The target is a cupin from Thermoprotei: MVKAEKGPCGEIVSHRDLVEEQLVSEDLAVKTWIKWLFSKDDGALTFAMRIFEVEPGGWIKPHYHPWEHGIYVLDGVGEVRIGSRIYKVTSGSYIYIPPNIEHEYWNRGEGILRFICIIPVKPSVDNKEKIEC

The starting design is a 63-residue minibinder: QEFTYDDILEMMELQQAIQQGAGSDPEEHEKNVKRYKKLKEKQKKAYEREQRKLRKKKKKKKQ

Modelled complex:
Amino acid sequence: MVKAEKGPCGEIVSHRDLVEEQLVSEDLAVKTWIKWLFSKDDGALTFAMRIFEVEPGGWIKPHYHPWEHGIYVLDGVGEVRIGSRIYKVTSGSYIYIPPNIEHEYWNRGEGILRFICIIPVKPSVDNKEKIEC
Amino acid sequence: QEFTYDDILEMMELQQAIQQGAGSDPEEHEKNVKRYKKLKEKQKKAYEREQRKLRKKKKKKKQ
């Protein structure tokens, strides 16, 4: 595993292919891998950036939590459930998931579903309630 | 019991730790999963208490 070296100003410029993927625990997902691009551990102050790679037939299980996601799909075709609605997504799709809304993801295609996922380093204090929608 | 901002921060850290799986420390993984579930239950109970308070407030205002 090779961690990107920081530049003299604390900057990180690297490529996702240099980041070793990690299998996401079966407690949380099926046939799903994650790459941490940068996070709090790298000095990020407000948000962390990750890439998820979901194999065909893969599934990120339903969950909700008191922080938001910003998502941009790089490759593939998938389905995302947010609350009671299911959306088909493809390369170029962007997704915002507010705090406390249940969501899950499927790869229904034949190739890798790959997306950027941004989460806060420190979640907002304001919304602790599960939201039904 | 109140569901606090510190609980939210702990929940985030626990989800990230659980995401990595057991790895070389299955006992620590199991502790993290258990603690995470406890925090999820705490959140649920706090939500239910708040909903009860709002119903009572709404009833008094109508009467």

The site spans target strands bearing Ile34, Trp36 and Arg50, a helix bearing Lys40, and loops that include Tyr64 to Trp67, Asn100 and Pro123. Two binder helices face this surface. All structures and effects on binding here are computed, and none has been checked by experiment. Mutations always refer to the binder, and each variant is compared with the parent sequence, the best design so far.

## Gln43

Problem: Binder Gln43 rests on target Tyr64 and hydrogen-bonds to Asn100 and the Lys128 backbone. What does Q43H do?

Solution: By the model, the variant is far more likely to bind, and it becomes the parent sequence. His43 keeps the bond to target Asn100 and lies against Tyr64, His65 and Pro66. A flat ring probably covers this loop better than a flexible amide.

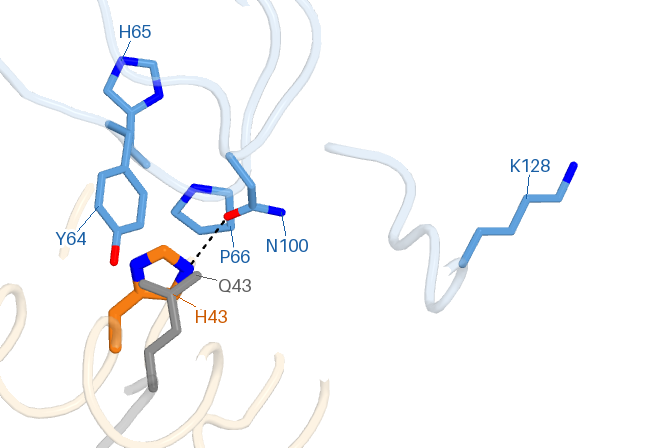
Q43H, with the old side chain gray, the new one orange, and target Tyr64, His65, Pro66 and Asn100 blue. Dashes in these pictures mark polar contacts in a single prediction; some don't hold up in repeat predictions, and the text doesn't count them.

## Gln19 and Lys40

Problem: Binder Gln19 hydrogen-bonds to target Trp36 and Arg50, while binder Lys40 grazes target His63. How does Q19E+K40H fare?

Solution: Binding is predicted to be less likely. Glu19 forms a salt bridge with target Arg50, and His40 bonds to the target Tyr64 backbone. Lost hydrogen bonds, including that to target Trp36, may outweigh these gains.

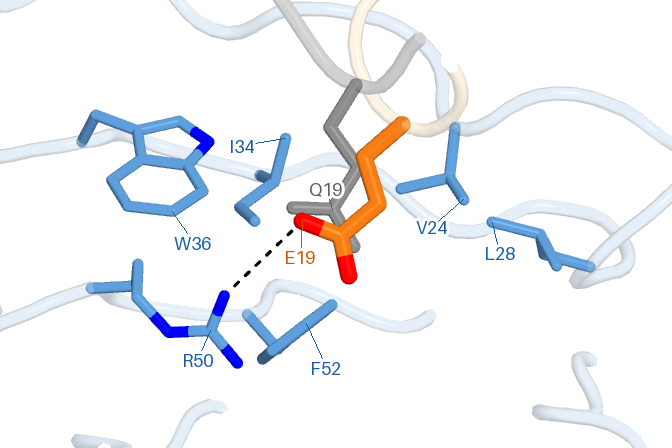
Q19E beside target Ile34, Trp36 and Arg50.

## Met11 and Val33

Problem: Binder Met11 leans on target Trp67, and binder Val33 brushes target Asp27. What follows from M11V+V33A?

Solution: The model finds this variant less likely to bind. Both contacts persist, so they offer no clear explanation, though valine's low helix propensity may matter.

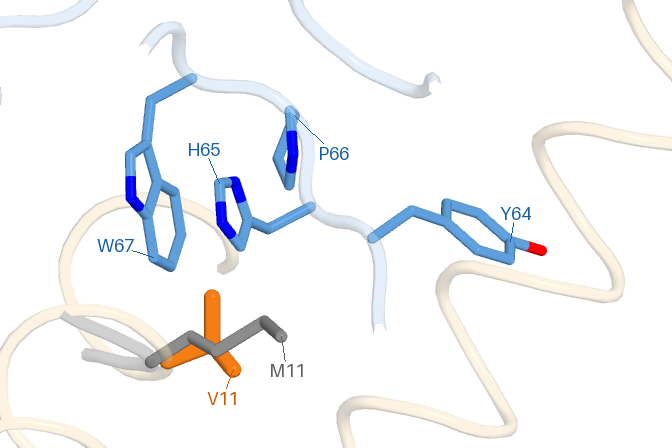
M11V near target Pro66 and Trp67.

## Ile8 and the second helix

Problem: Binder Ile8 touches target Pro66, and binder Leu54 meets target Lys128 and Glu129. Binder Tyr36 and Lys44 hardly reach the target. What about I8L+Y36F+K44R+L54V?

Solution: Modeled binding becomes less likely. Leu8 adds target Trp67 and Pro123, but binder Val54 and Gln51 lose hold of target Lys128, perhaps loosening the second helix.

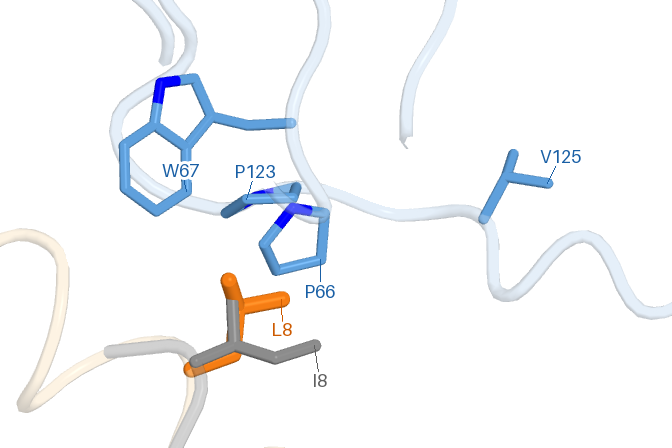
I8L among target Pro66, Trp67 and Pro123.

## Gln16

Problem: Binder Gln16 lies on target Trp36 and hydrogen-bonds to Ser39 and Asp41. How does Q16R compare?

Solution: It is about as likely to bind, by the model, and is not kept. Arg16 retains these partners and forms a salt bridge with target Asp41, apparently worth about as much as the bond it replaces.

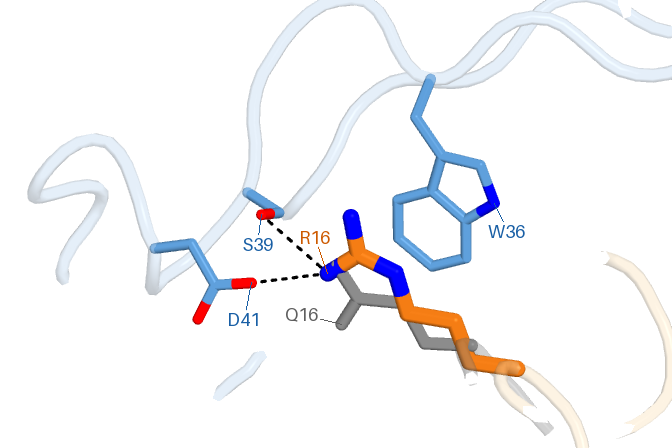
Q16R with target Trp36, Ser39 and Asp41.

## His43

Problem: Binder His43 covers target Tyr64 to Pro66 and bonds to Asn100. What happens with H43Y?

Solution: The variant is less likely to bind in the model. Tyr43 keeps those contacts and adds a bond to the target His65 backbone, but binder Tyr5 loses its bond to target Pro123. The larger ring may alter how the binder sits.

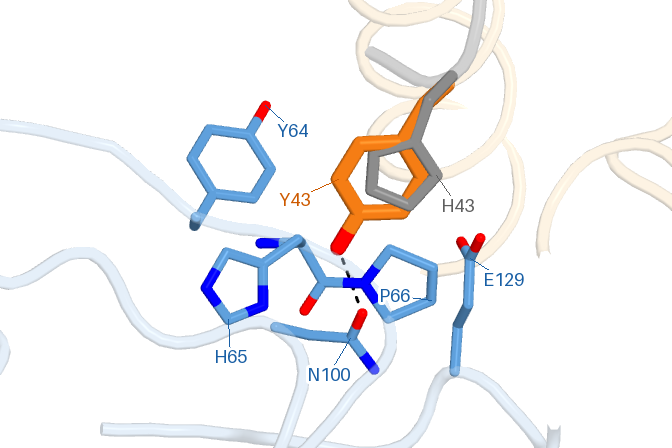
H43Y against target Tyr64, His65, Pro66 and Asn100.

## His43 and Tyr47

Problem: One turn beyond binder His43 on the target's Tyr64 loop, binder Tyr47 contacts target Asn100 and Lys130. Where does H43Y+Y47L lead?

Solution: The prediction is that binding is less likely. Leu47 exchanges target Lys130 for Tyr64, while Tyr43 stays on the loop. H43Y is unfavorable alone, so leucine's share is unclear.

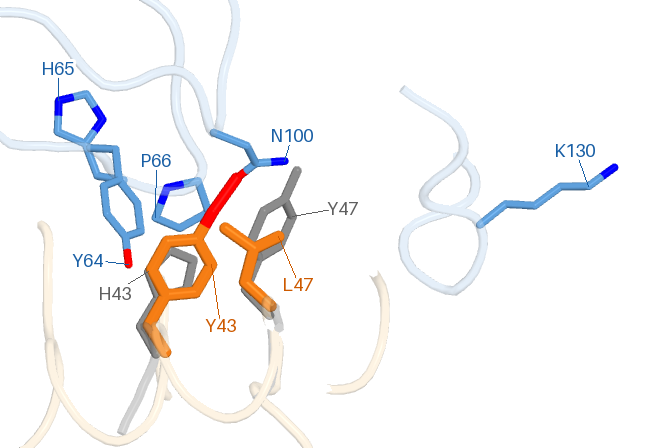
H43Y+Y47L near target Tyr64, Asn100 and Lys130.

## Three glutamines and Lys56

Problem: Binder Gln16 bonds to target Ser39 and Asp41, Gln19 to target Trp36 and Arg50, and Gln51 to the target backbone at Lys128 and Lys130. Binder Lys56 has no stable partner. What does Q16T+Q19E+Q51A+K56A yield?

Solution: It yields a design computed as less likely to bind. Glu19 pairs with target Arg50, but Thr16 and Ala51 give up their predecessors' hydrogen bonds, a plausible cost.

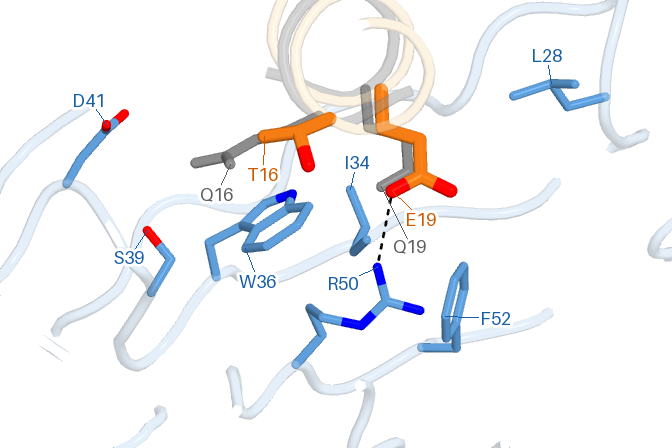
Q16T+Q19E with target Trp36, Ser39, Asp41 and Arg50.

## Along the first helix

Problem: Binder Ile8 touches target Pro66, Leu9 skims target Pro123, Met12 nestles among target Trp67, Pro120 and Pro123, and Glu13 pairs with target Lys40. How does I8K+L9A+M12I+E13R perform?

Solution: The model rates it far less likely to bind and cannot place it reliably. Charge in a nonpolar patch and arginine facing lysine are both possible causes.

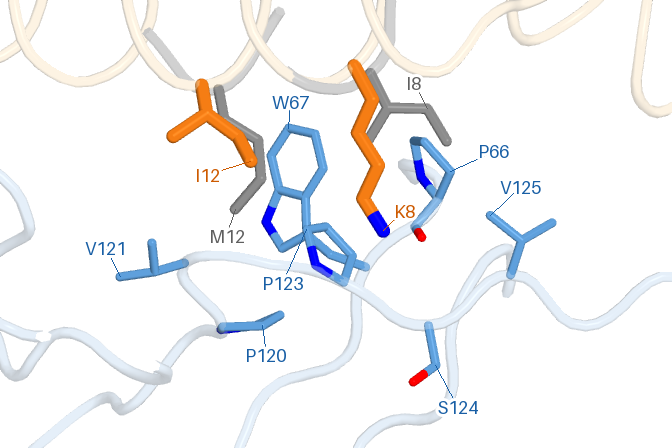
I8K+M12I laid onto the parent's pose, near target Pro66, Trp67 and Pro123.

## Gln20

Problem: Binder Gln20 sits against target Trp36. What is the effect of Q20H?

Solution: Binding is less likely, by the model. His20 touches and hydrogen-bonds to both target Gln22 and Trp36, so the contacts do not explain the decline.

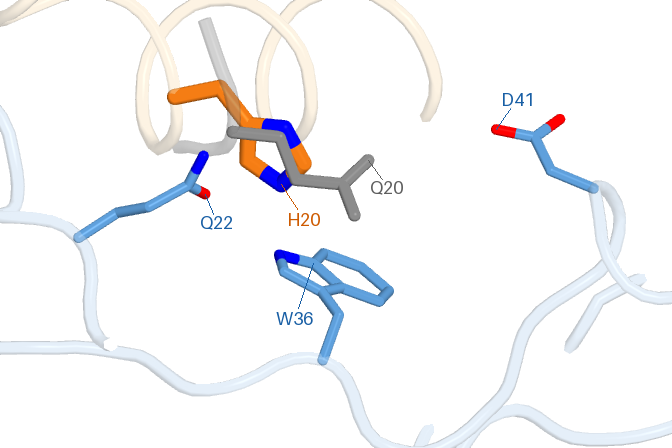
Q20H beside target Gln22 and Trp36.

## Positions on both helices

Problem: Binder Gln16 contacts target Trp36, Ser39 and Asp41, Ile18 and Tyr36 graze target Leu28, and Tyr47 meets target Asn100 and Lys130. What comes of Q16Y+I18V+Y36F+Y47E?

Solution: This variant is predicted to be far less likely to bind. Glu47 gains a salt bridge to target Lys130, but Tyr16 lacks the bond to target Ser39, and binder Gln20 leaves target Trp36. Crowding at position 16 or losing the ring at 47 could contribute.

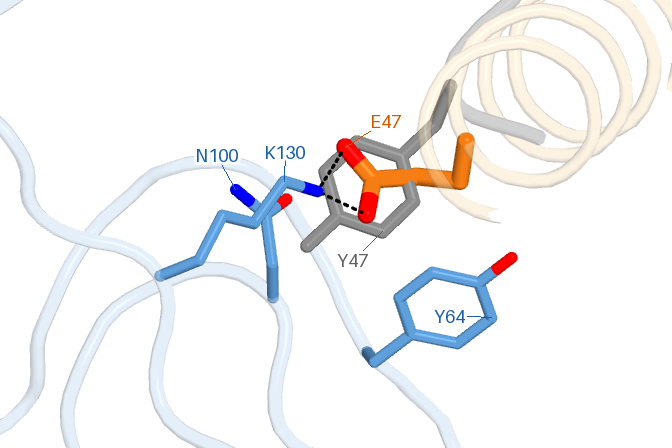
Y47E with target Tyr64, Asn100 and Lys130.

## Gln19 and His43

Problem: Binder Gln19 bonds to target Trp36 and Arg50, and His43 to target Asn100. How does Q19E+H43Y turn out?

Solution: The model makes binding less likely. Glu19 again bridges to target Arg50, but binder Tyr5 and Gln51 lose bonds to the target backbone, which the bridge may not offset.

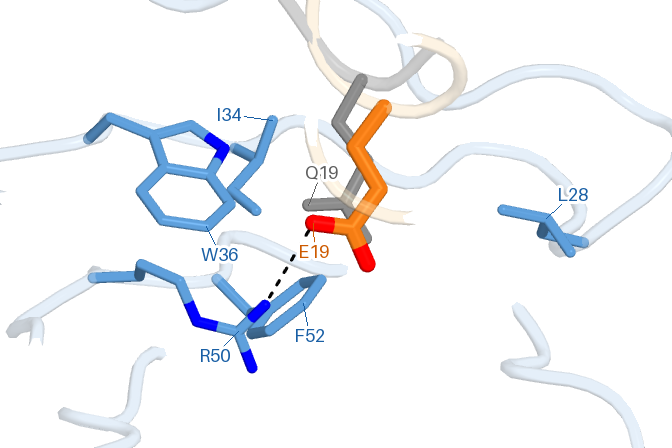
Q19E facing target Ile34, Trp36 and Arg50.

## Glu13 and Gln16

Problem: Binder Glu13 forms a salt bridge with target Lys40, and Gln16 bonds to target Ser39 and Asp41. What does E13R+Q16R do?

Solution: Computed binding is far less likely. Arg16 pairs with target Asp41, but Arg13 finds no lasting partner and the binder shifts. Since Q16R alone is neutral, E13R is the probable cause, replacing attraction with repulsion.

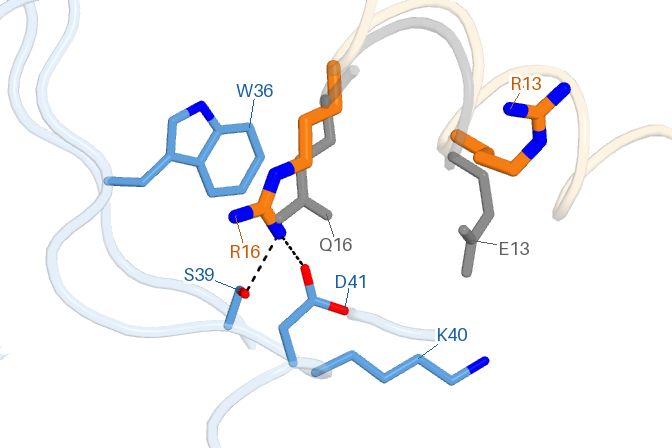
E13R+Q16R near target Trp36, Lys40 and Asp41.

## Gln16 and the His43 region

Problem: Binder Gln16 bonds to target Ser39 and Asp41, His43 and Tyr47 meet target Asn100, and Lys44 brushes target Tyr64. What about Q16H+H43L+K44R+Y47L?

Solution: The variant is far less likely to bind, according to the model. His16 keeps only target Trp36, Leu43 loses target Pro66 and Asn100, and the binder moves. Removing hydrogen bonds from both helices may unseat it.

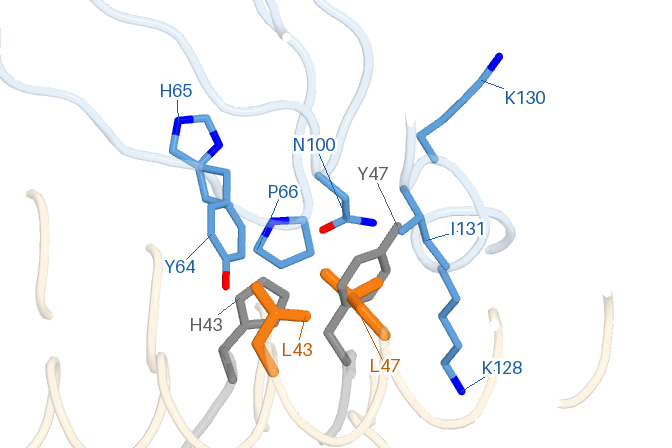
H43L+Y47L beside target Tyr64, Pro66 and Asn100.

## Both ends of the binder

Problem: Binder Tyr5 lies on target Pro123 and Val125, Ile8 on target Pro66, and Leu54 and Arg55 on target Glu129. How does Y5Q+I8M+L54I+R55K fare?

Solution: Predicted binding is far less likely, and no dependable arrangement emerges. Losing tyrosine's ring against proline may matter, but no mutation is isolated.

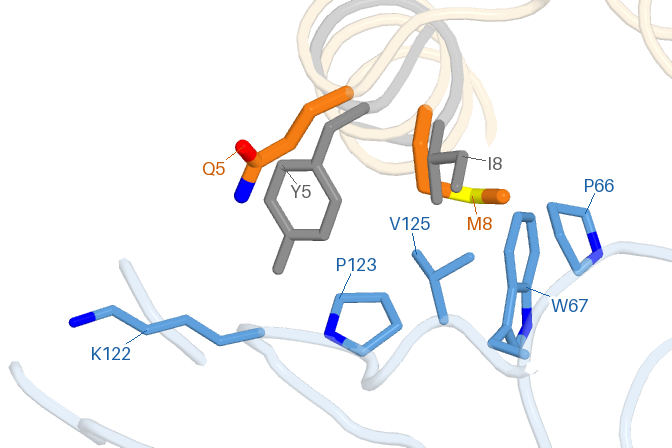
Y5Q+I8M laid onto the parent's pose, near target Pro66, Pro123 and Val125.

## Lys40 and His43

Problem: Binder Lys40 scarcely reaches target His63, while His43 covers target Tyr64 to Pro66. What results from K40H+H43Y?

Solution: The pair is more likely to bind, by the model, and enters the parent sequence. His40 rests on target Tyr64 and bonds to its backbone, while Tyr43 keeps the loop contacts. H43Y loses ground alone, as does K40H with Q19E, so the two rings probably cooperate.

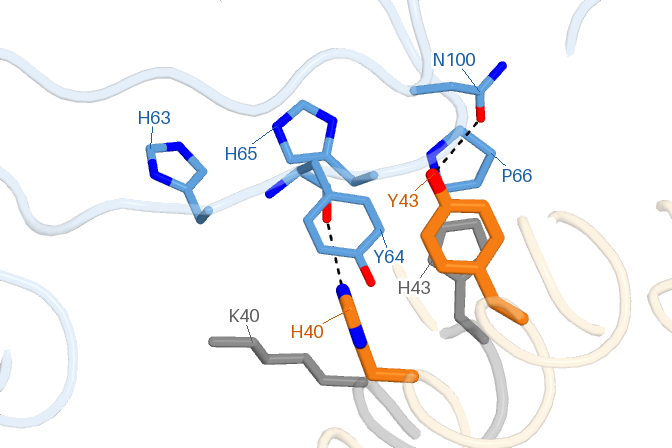
K40H+H43Y along target His63 to Pro66 and Asn100.

## The first helix's face

Problem: Binder Ile8 now touches target Pro66, Trp67 and Pro123, and Gln15 touches target Trp67. Gln16 bonds to target Ser39 and Asp41, and Gln19 to target Arg50. What does I8T+Q15H+Q16N+Q19E bring?

Solution: The model judges it more likely to bind, and all four mutations carry forward. His15 spans target Leu28 and Trp67, and Glu19 touches target Leu28 while bridging to Arg50. These gains may outweigh the contacts that Thr8 and Asn16 shed, though the credit cannot be divided.

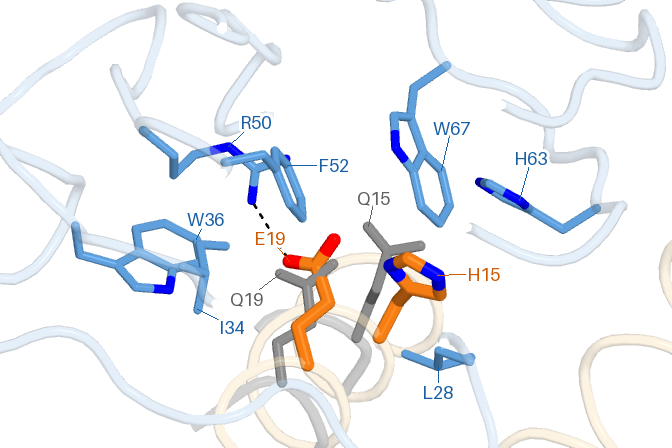
Q15H+Q19E among target Leu28, Arg50 and Trp67.

## Met11 and Met12

Problem: Binder Met11 covers target His65 to Trp67, and Met12 covers target Trp67 and Pro120 to Pro123. How does M11I+M12L compare?

Solution: It is less likely to bind in the model. Ile11 retains only target Pro66, and Leu12 loses target Pro120 and Lys122. Branched side chains seem to lack methionine's flexible reach.

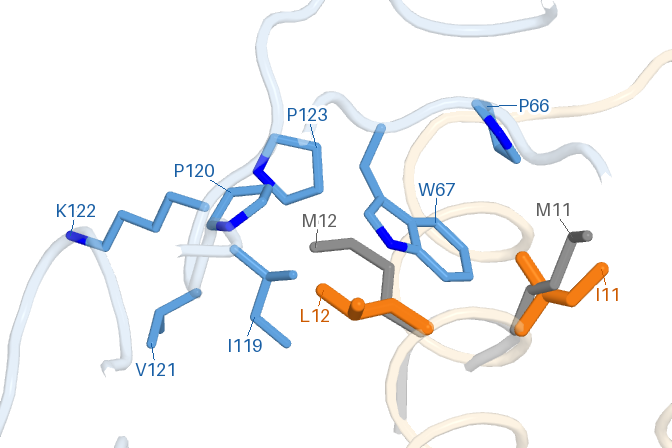
M11I+M12L with target Pro66, Trp67 and Pro120 to Pro123.

## What this target wants

The best design carries I8T+Q15H+Q16N+Q19E+K40H+Q43Y and is predicted to be far more likely to bind than the start: QEFTYDDTLEMMELHNAIEQGAGSDPEEHEKNVKRYKKLHEKYKKAYEREQRKLRKKKKKKKQ

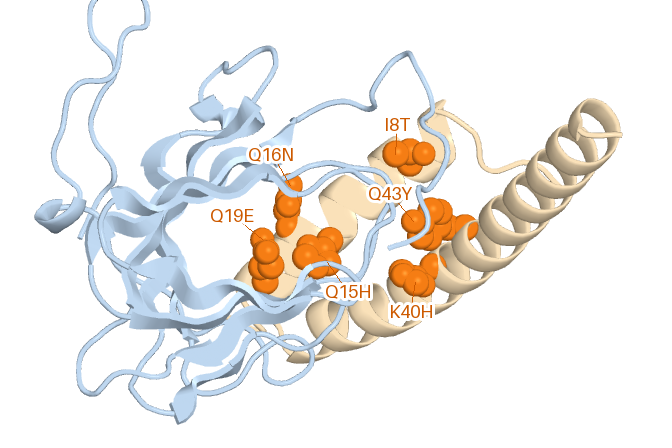
The final complex, with the target pale blue, the binder pale orange and side chains changed from the start as orange spheres.

On the binder's first helix, the predictions favor flexible methionines at 11 and 12 around target Trp67, and an acid at 13 facing target Lys40. Tyrosine at 5 against target Pro123 also appears worth keeping. Histidine at 15 and glutamate at 19, the latter facing target Arg50, are favored together with Thr8 and Asn16, although Glu19 also appears in several unfavorable variants.

On the second helix, the predictions favor a ring at 43 that covers target Tyr64 to Pro66 and hydrogen-bonds to Asn100: histidine, or better, tyrosine accompanied by His40. Binder Tyr47 extends this surface to target Lys130.

They disfavor a positive charge at 13, branched replacements for the methionines, and combinations that remove the rings at 5, 43 or 47. An added salt bridge or hydrogen bond does not by itself ensure better predicted binding, so each mutation needs weighing alongside its neighbors.